Engineer: The target is an mRNA interferase from Oscillospiraceae.

Target sequence: MIKRGDVFYAHLPKGIGSEQAGTRPVIIVQNNIGNLYSGTVIVIPVTSASKKPMQTHVSLGKNYGLRRESSALAEQITTLDKRRLGECIGMVDDIKMVEIDDALKASLGIDY

Starting minibinder: ERYYKNVDAAELKDLTFPDDDFALALVPASELSNPPPDADYVVFRFDKDDDGELTLTAYTVWDKNGNYTRYEVEPQ

Computed backbone of the complex, before any changes:
């Protein structure tokens, strides 16, 4: 079953500019009711490219199944059809998930 | 149950390389000769061996309900 915090390789649609695209790691950020019943998932992309520290970027290190020093980009939250999900490579722990939650709130302008 | 001991990466059309040292291929069940029961698609993982050749190391079977099972393949 797909769970919130799971790390998958996923095939993202083509993007333009700075949009993350191609086959890359994503983190599932959708709630588990949605993960069970929806044909889609809500994800944030992971990149190994160097990124300046920002409230919306979360450092992951080489943890959670990642092979390179990586960051999650909460500001690039997107919806994928479940059939874009490939291999599950790990899962984010609860402490890191709090950091991701804070980055998501910042990205979406949610104060409380 | 194990469904695959080996798969030749050269026979797959939609191989992607998320990193230099491994590849993934998503193959719909309709393109497999003997797909696992109730499979919608299978994701094959290949890692490079010491000779730089792609070797099947794992695969993930996705069913039509969005559930998945990952299988590890023993190195040769």
């Amino acid at each position: 079953m797909i769970k919130r915090g799971d790390v998958f390789y996923a095939h993202l649609p083509k993007g333009i500019g700075s949009e993350q695209a191609g086959t890359r790691p994503v983190i599932i950020v959708q709630n588990n009711i949605g993960n069970l019943y929806s044909g889609t998932v809500i994800v944030i992309p992971v990149t190994s490219a160097s990124k300046k520290p920002m409230q919306t970027h979360v450092s992951l290190g080489k943890n959670y199944g990642l092979r390179r020093e990586s960051s999650a980009l909460a500001e690039q939250i997107t919806t994928l059809d479940k059939r874009r999900l490939g291999e599950c490579i790990g899962m984010v722990d609860d402490i890191k998930m709090v950091e991701i939650d804070d980055a998501l709130k910042a990205s979406l302008g949610i104060d409380y | 149950e194990r469904y695959y001991k080996n798969v030749d990466a050269a026979e797959l059309k939609d191989l992607t390389f998320p990193d230099d040292d491994f590849a993934l291929a998503l193959v719909p069940a309709s393109e497999l000769s003997n797909p696992p029961p109730d499979a919608d698609y299978v994701v094959f993982r290949f890692d490079k061996d010491d000779d730089g050749e792609l070797t099947l190391t794992a695969y993930t079977v996705w069913d039509k309900n969005g559930n998945y099972t990952r299988y590890e393949v023993e190195p040769q």

Analyst: The structures and binding effects here are model predictions, so experiments might show something different.

Engineer: The first step is P18V. Binder P18, in strand 1, rests against target Y9 and T23. Does this improve or worsen binding?

Analyst: It sharply worsens predicted binding, so the starting design stays. No reliable bound arrangement emerges, leaving no contacts to explain why.

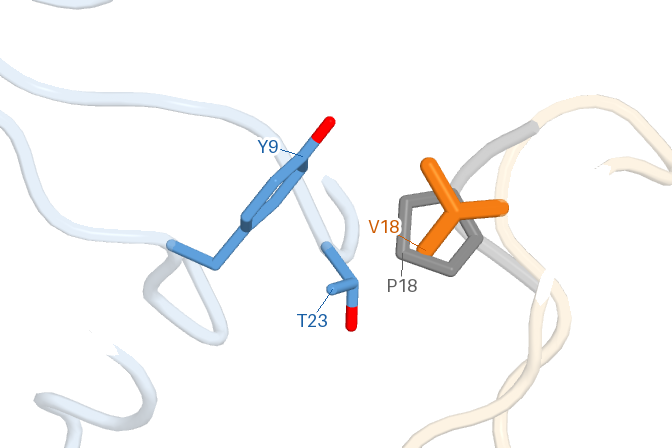
P18V beside target Y9 and T23, with the old side chain gray, the new one orange and target residues blue. These views use one predicted model apiece and draw its polar contacts as dashes; some don't hold up in repeat predictions, and the text doesn't count them.

Engineer: Binder F22, in strand 2, lies against target Y9 and R67, while D40, in strand 3, grazes target R83. In which direction does F22Y/D40E push binding?

Analyst: Steeply downward, in the prediction. The variant adds a hydroxyl and lengthens an acid, but it cannot be placed with confidence, and neither mutation can be singled out.

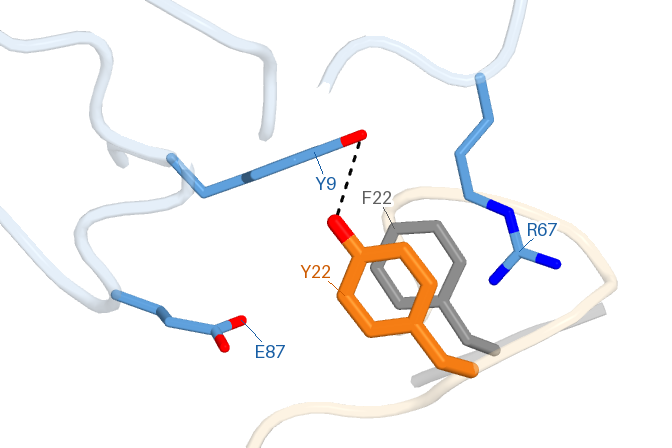
F22Y beside target Y9, R67 and E87.

Engineer: Binder V43, in strand 3, sits on target G86, and T60, in strand 4, skims target G86 and E87. Would V43Y/T60R be preferred over the starting design?

Analyst: No, the start is predicted to bind far better. The variant's placement is uncertain; perhaps there is too little room by this target loop for two bulkier side chains.

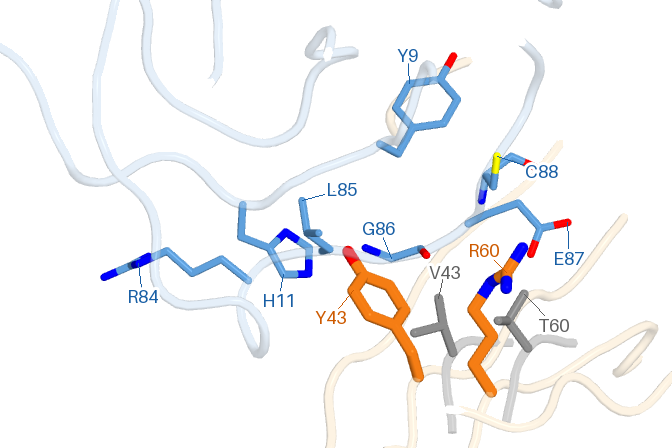
V43Y/T60R with target Y9, H11 and R84 through C88.

Engineer: Binder T16, in strand 1, touches and hydrogen-bonds to target T23. Binder Y41, in strand 3, leans on target R83 and hydrogen-bonds to the K82 and L85 backbone. Does T16S/Y41R help or hurt?

Analyst: It helps predicted binding and becomes the best design so far. S16 keeps threonine's contacts, R41 keeps tyrosine's and adds a bond to the target's R83 backbone, and binder W62 gains contact with target G86. Arginine's several hydrogen-bond donors may suit these backbone carbonyls, though its effect isn't isolated.

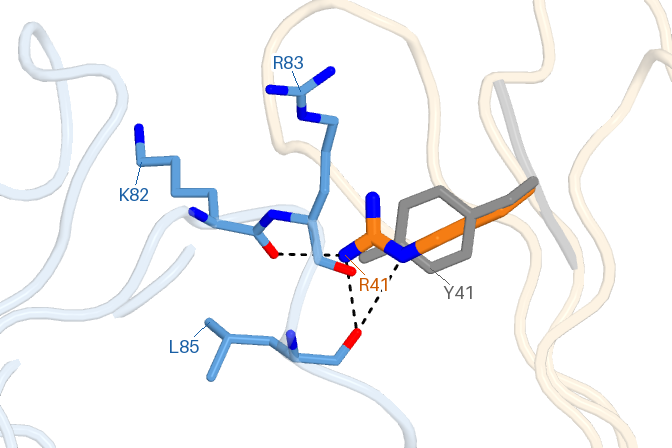
Y41R beside target K82, R83 and L85.

Engineer: Binder L26, in strand 2, hardly reaches target R83 and L85. Which way does L26F move binding?

Analyst: Upward, as modelled, so it is carried forward. The ring settles against target H11, L85 and G86, probably covering surface that leucine leaves open.

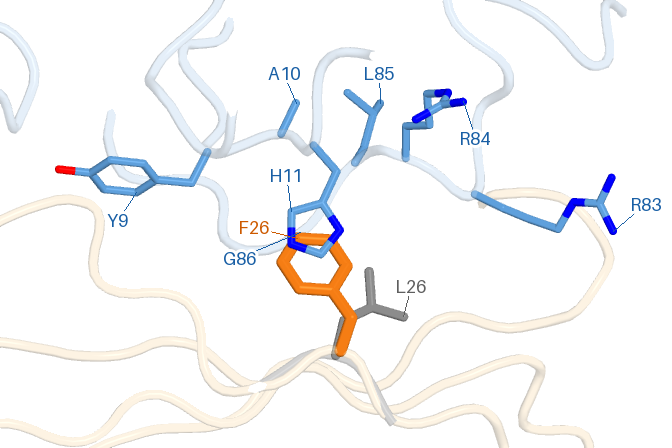
L26F with target residues including H11, L85 and G86.

Engineer: Would V43Q, replacing the binder valine on target G86, be preferred over the best design so far?

Analyst: No, the valine version is expected to bind far better. Glutamine touches target G86 and E87 and hydrogen-bonds to the E87 backbone. However, binder W62 loses its bond to the target's G86 backbone, and binder S16 and R45 lose packing against target T23 and E87, respectively. The longer side chain seems to unsettle its surroundings.

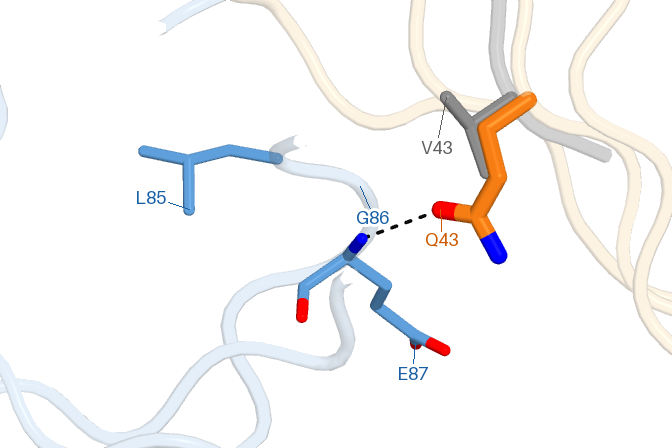
V43Q beside target L85, G86 and E87.

Engineer: Binder F26 covers target H11, L85 and G86. Binder R45, in strand 3, forms a salt bridge with target E87 but sits near the target's positive R67. Does F26L/R45F improve or worsen binding?

Analyst: It greatly worsens predicted binding, and no dependable complex forms in the model. Giving up both the ring at 26 and the salt bridge plausibly outweighs any relief from repulsion.

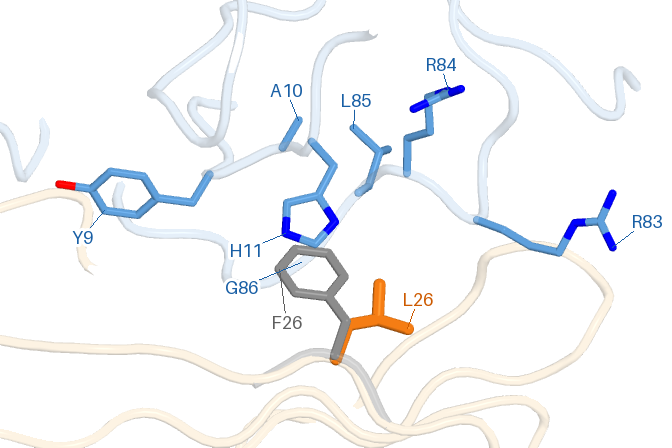
F26L, overlaid on the earlier design's pose, with target residues including H11, L85 and G86.

Engineer: Binder S16 touches and hydrogen-bonds to target T23. Where does S16P push binding?

Analyst: Downward, by the prediction. Proline only brushes target T23, although binder F26 gains contact with target A10. Besides lacking the hydroxyl, proline has no backbone NH and may distort the strand.

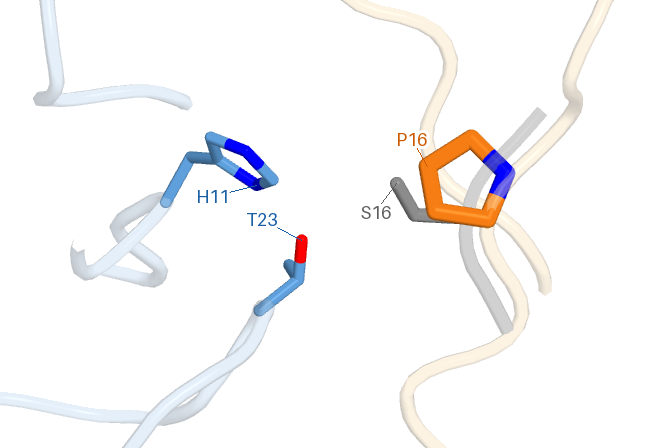
S16P beside target H11 and T23.

Engineer: Binder D40 grazes target R83, and R70, in strand 5, lies against target E87 in a salt bridge. Would D40S/R70E be the preferred design?

Analyst: No, the best design so far has much stronger computed binding. The variant has no trustworthy placement. Putting an acid beside target E87 is a likely cause, though D40S could contribute.

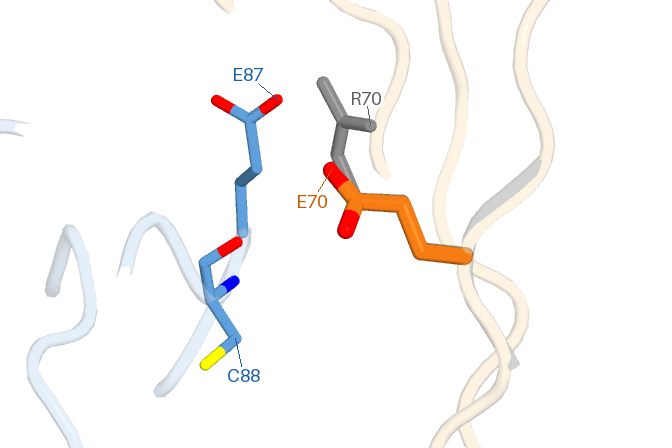
R70E, overlaid on the earlier design's pose, beside target E87 and C88.

Engineer: Does S16E, replacing the binder serine bonded to target T23, strengthen or weaken binding?

Analyst: Neither; it looks neutral in the prediction, so serine stays. Glutamate hydrogen-bonds to target H11 and T23, and its packing shifts from T23 to H11. The cost of burying a charge may cancel the extra bond.

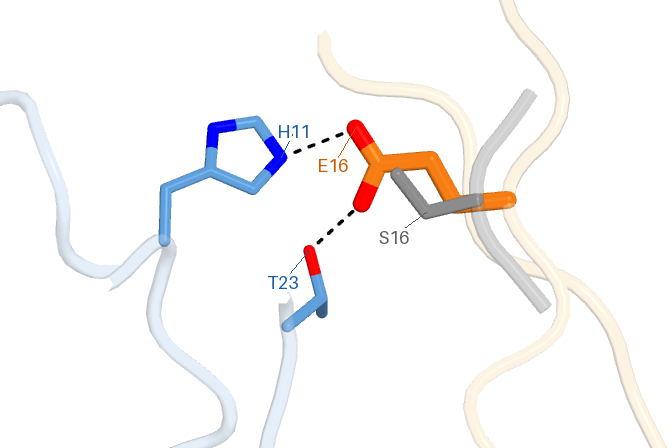
S16E beside target H11 and T23.

Engineer: Binder P18 rests on target Y9 and T23, and F26 on target H11, L85 and G86. In which direction does P18Q/F26Y take binding?

Analyst: Downward, as computed. Q18 makes no lasting contact, while Y26 hydrogen-bonds to the target's Y9 and G86 backbone but leaves H11. Binder F17 now meets target Y9 and T23, yet binder S16 loses target T23, and binder D21 its salt bridge to target R67. Either polar replacement could be disturbing the packing.

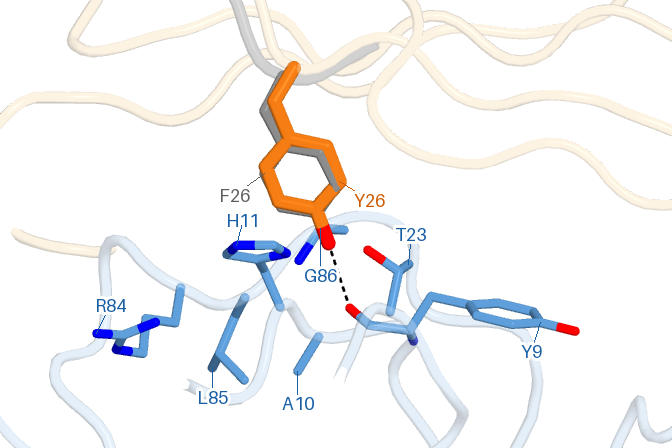
F26Y with target residues including Y9, H11, L85 and G86.

Engineer: Binder D21, in a loop, pairs with target R67, and F22 contacts target Y9 and R67. Would D21G/F22Y be preferred?

Analyst: No; neither design is predicted to bind better, so nothing is carried forward. G21 gives up the salt bridge, and Y22 keeps target Y9 while trading R67 for a hydrogen bond to E87. Binder D19 gains packing on target R68, and binder S16 loses its bond to target T23. The gains and losses may balance.

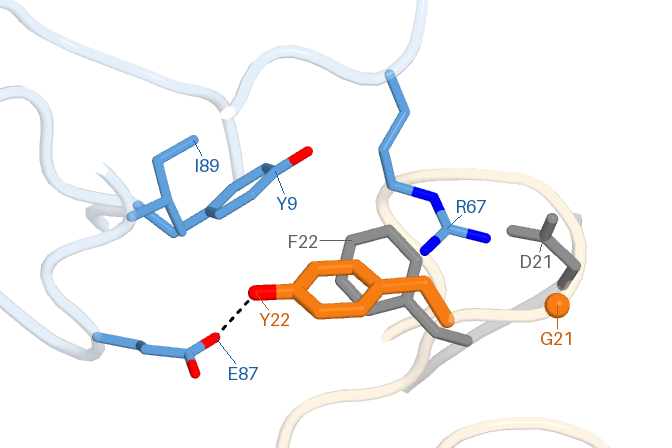
D21G/F22Y with target Y9, R67, E87 and I89.

Engineer: F22Y/F26L changes two binder rings, the first on target Y9 and R67, the second on target H11, L85 and G86. Is binding improved or worsened?

Analyst: Worsened by a wide margin, in the model. Y22 keeps its contacts and adds a hydrogen bond to target E87, but L26 scarcely reaches target H11 and R83, and binder R41 loses its bond to the target's R83 backbone. Since L26F helped alone, losing that ring is the likelier cause.

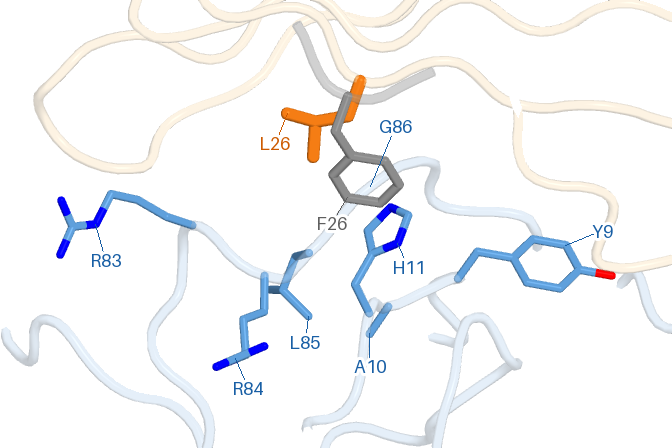
F26L with target residues including H11, R83, L85 and G86.

Engineer: Binder P18 and F22 share target Y9 and also touch target T23 and R67, respectively. Which way does P18V/F22L push binding?

Analyst: Upward, according to the prediction, making this the best design so far. V18 touches only target Y9, while L22 keeps both of phenylalanine's partners. Binder D19 replaces D21 in the salt bridge to target R67, and binder S16 loses packing on target T23. P18V alone fared badly in the starting design, so valine may depend on the smaller L22 or on the mutations adopted since.

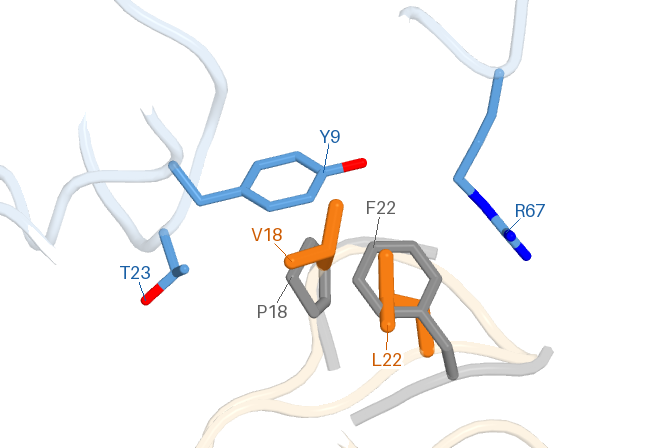
P18V/F22L with target Y9, T23 and R67.

Engineer: Would R70S, replacing the binder arginine paired with target E87, be preferred over that design?

Analyst: No; their expected binding is about equal, and arginine stays. Serine only skims target E87, and the binder's acidic E72 now lies near that acid. Binder V18 and L24 gain target T23, while binder D19 loses target R67 and binder Y68 loses target I2. The salt bridge at 70 appears dispensable, perhaps offset by the new packing.

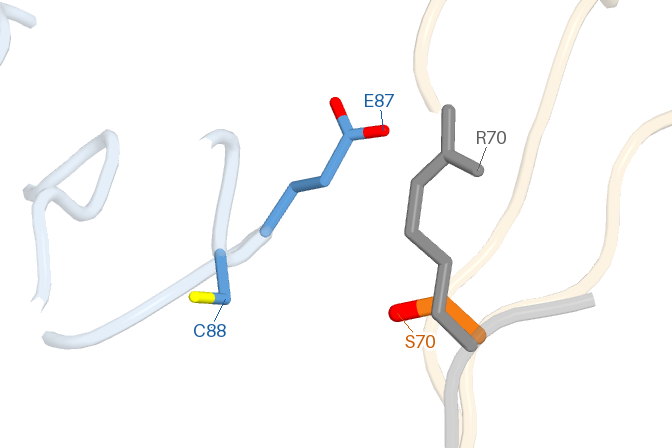
R70S beside target E87 and C88.

Engineer: Binder D40 grazes target R83, and R45 pairs with target E87 near R67. Does D40F/R45Q improve or worsen binding?

Analyst: It worsens modelled binding. F40 lies against target R83, but Q45 hardly reaches target R67 or E87. Binder V18 gains target T23, and binder D19 switches from target R67 to R68. Binder R41 loses its backbone bond to target R83, and W62 its packing on target G86. Losing the E87 salt bridge may outweigh the added ring, though neither mutation is isolated.

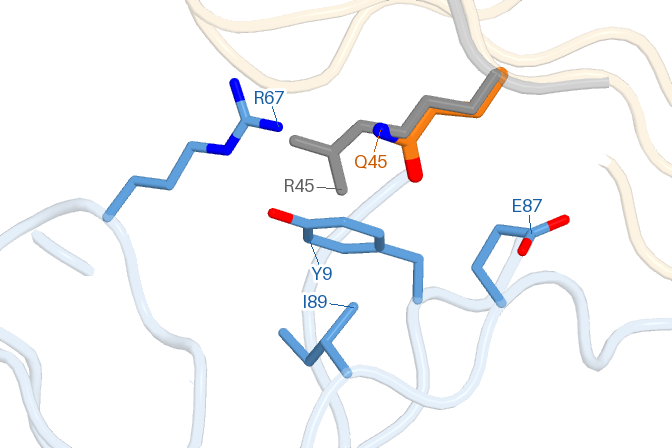
R45Q with target Y9, R67, E87 and I89.

Engineer: Which design is best overall?

Analyst: The one carrying T16S/P18V/F22L/L26F/Y41R. It is predicted to bind far better than the start, with a confidently modelled interface.

Final sequence: ERYYKNVDAAELKDLSFVDDDLALAFVPASELSNPPPDADRVVFRFDKDDDGELTLTAYTVWDKNGNYTRYEVEPQ

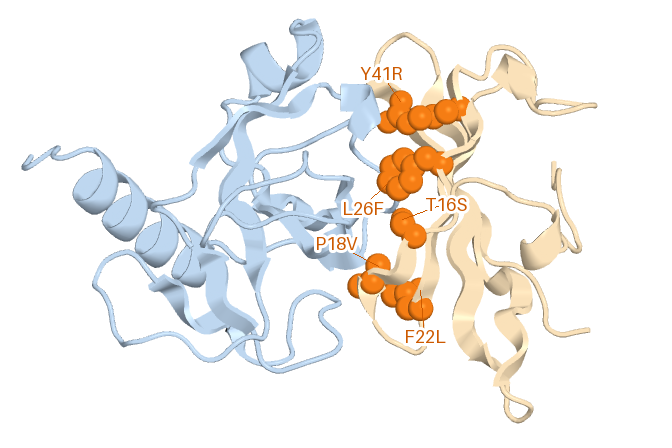
The final complex, with the target pale blue, the binder pale orange and side chains that differ from the start as orange spheres.

Engineer: What does this target want from a binder?

Analyst: The predictions favor nonpolar side chains around target Y9, supplied by binder V18, L22 and L24. They also favor phenylalanine at 26 against target H11, L85 and G86, the only gain traced to a single mutation, and compact valine at 43 over target G86. Binder W62 and Y68 cover target I2 and F8, though neither is varied.

Around that core, the favored design uses R41 to hydrogen-bond to the target's K82, R83 and L85 backbone, R45 to pair with target E87, and D19 and D47 to pair with target R67. Binder position 16 accepts serine or glutamate, and 70 accepts arginine or serine.

The predictions argue against proline at 16, larger residues at 43 and leucine at 26. Less certainly, because the evidence comes from paired mutations, they also discourage glutamine at 18, tyrosine at 26, replacing R45 and placing an acid at 70. An extra hydrogen bond is no guarantee of better predicted binding when it comes at the expense of packing.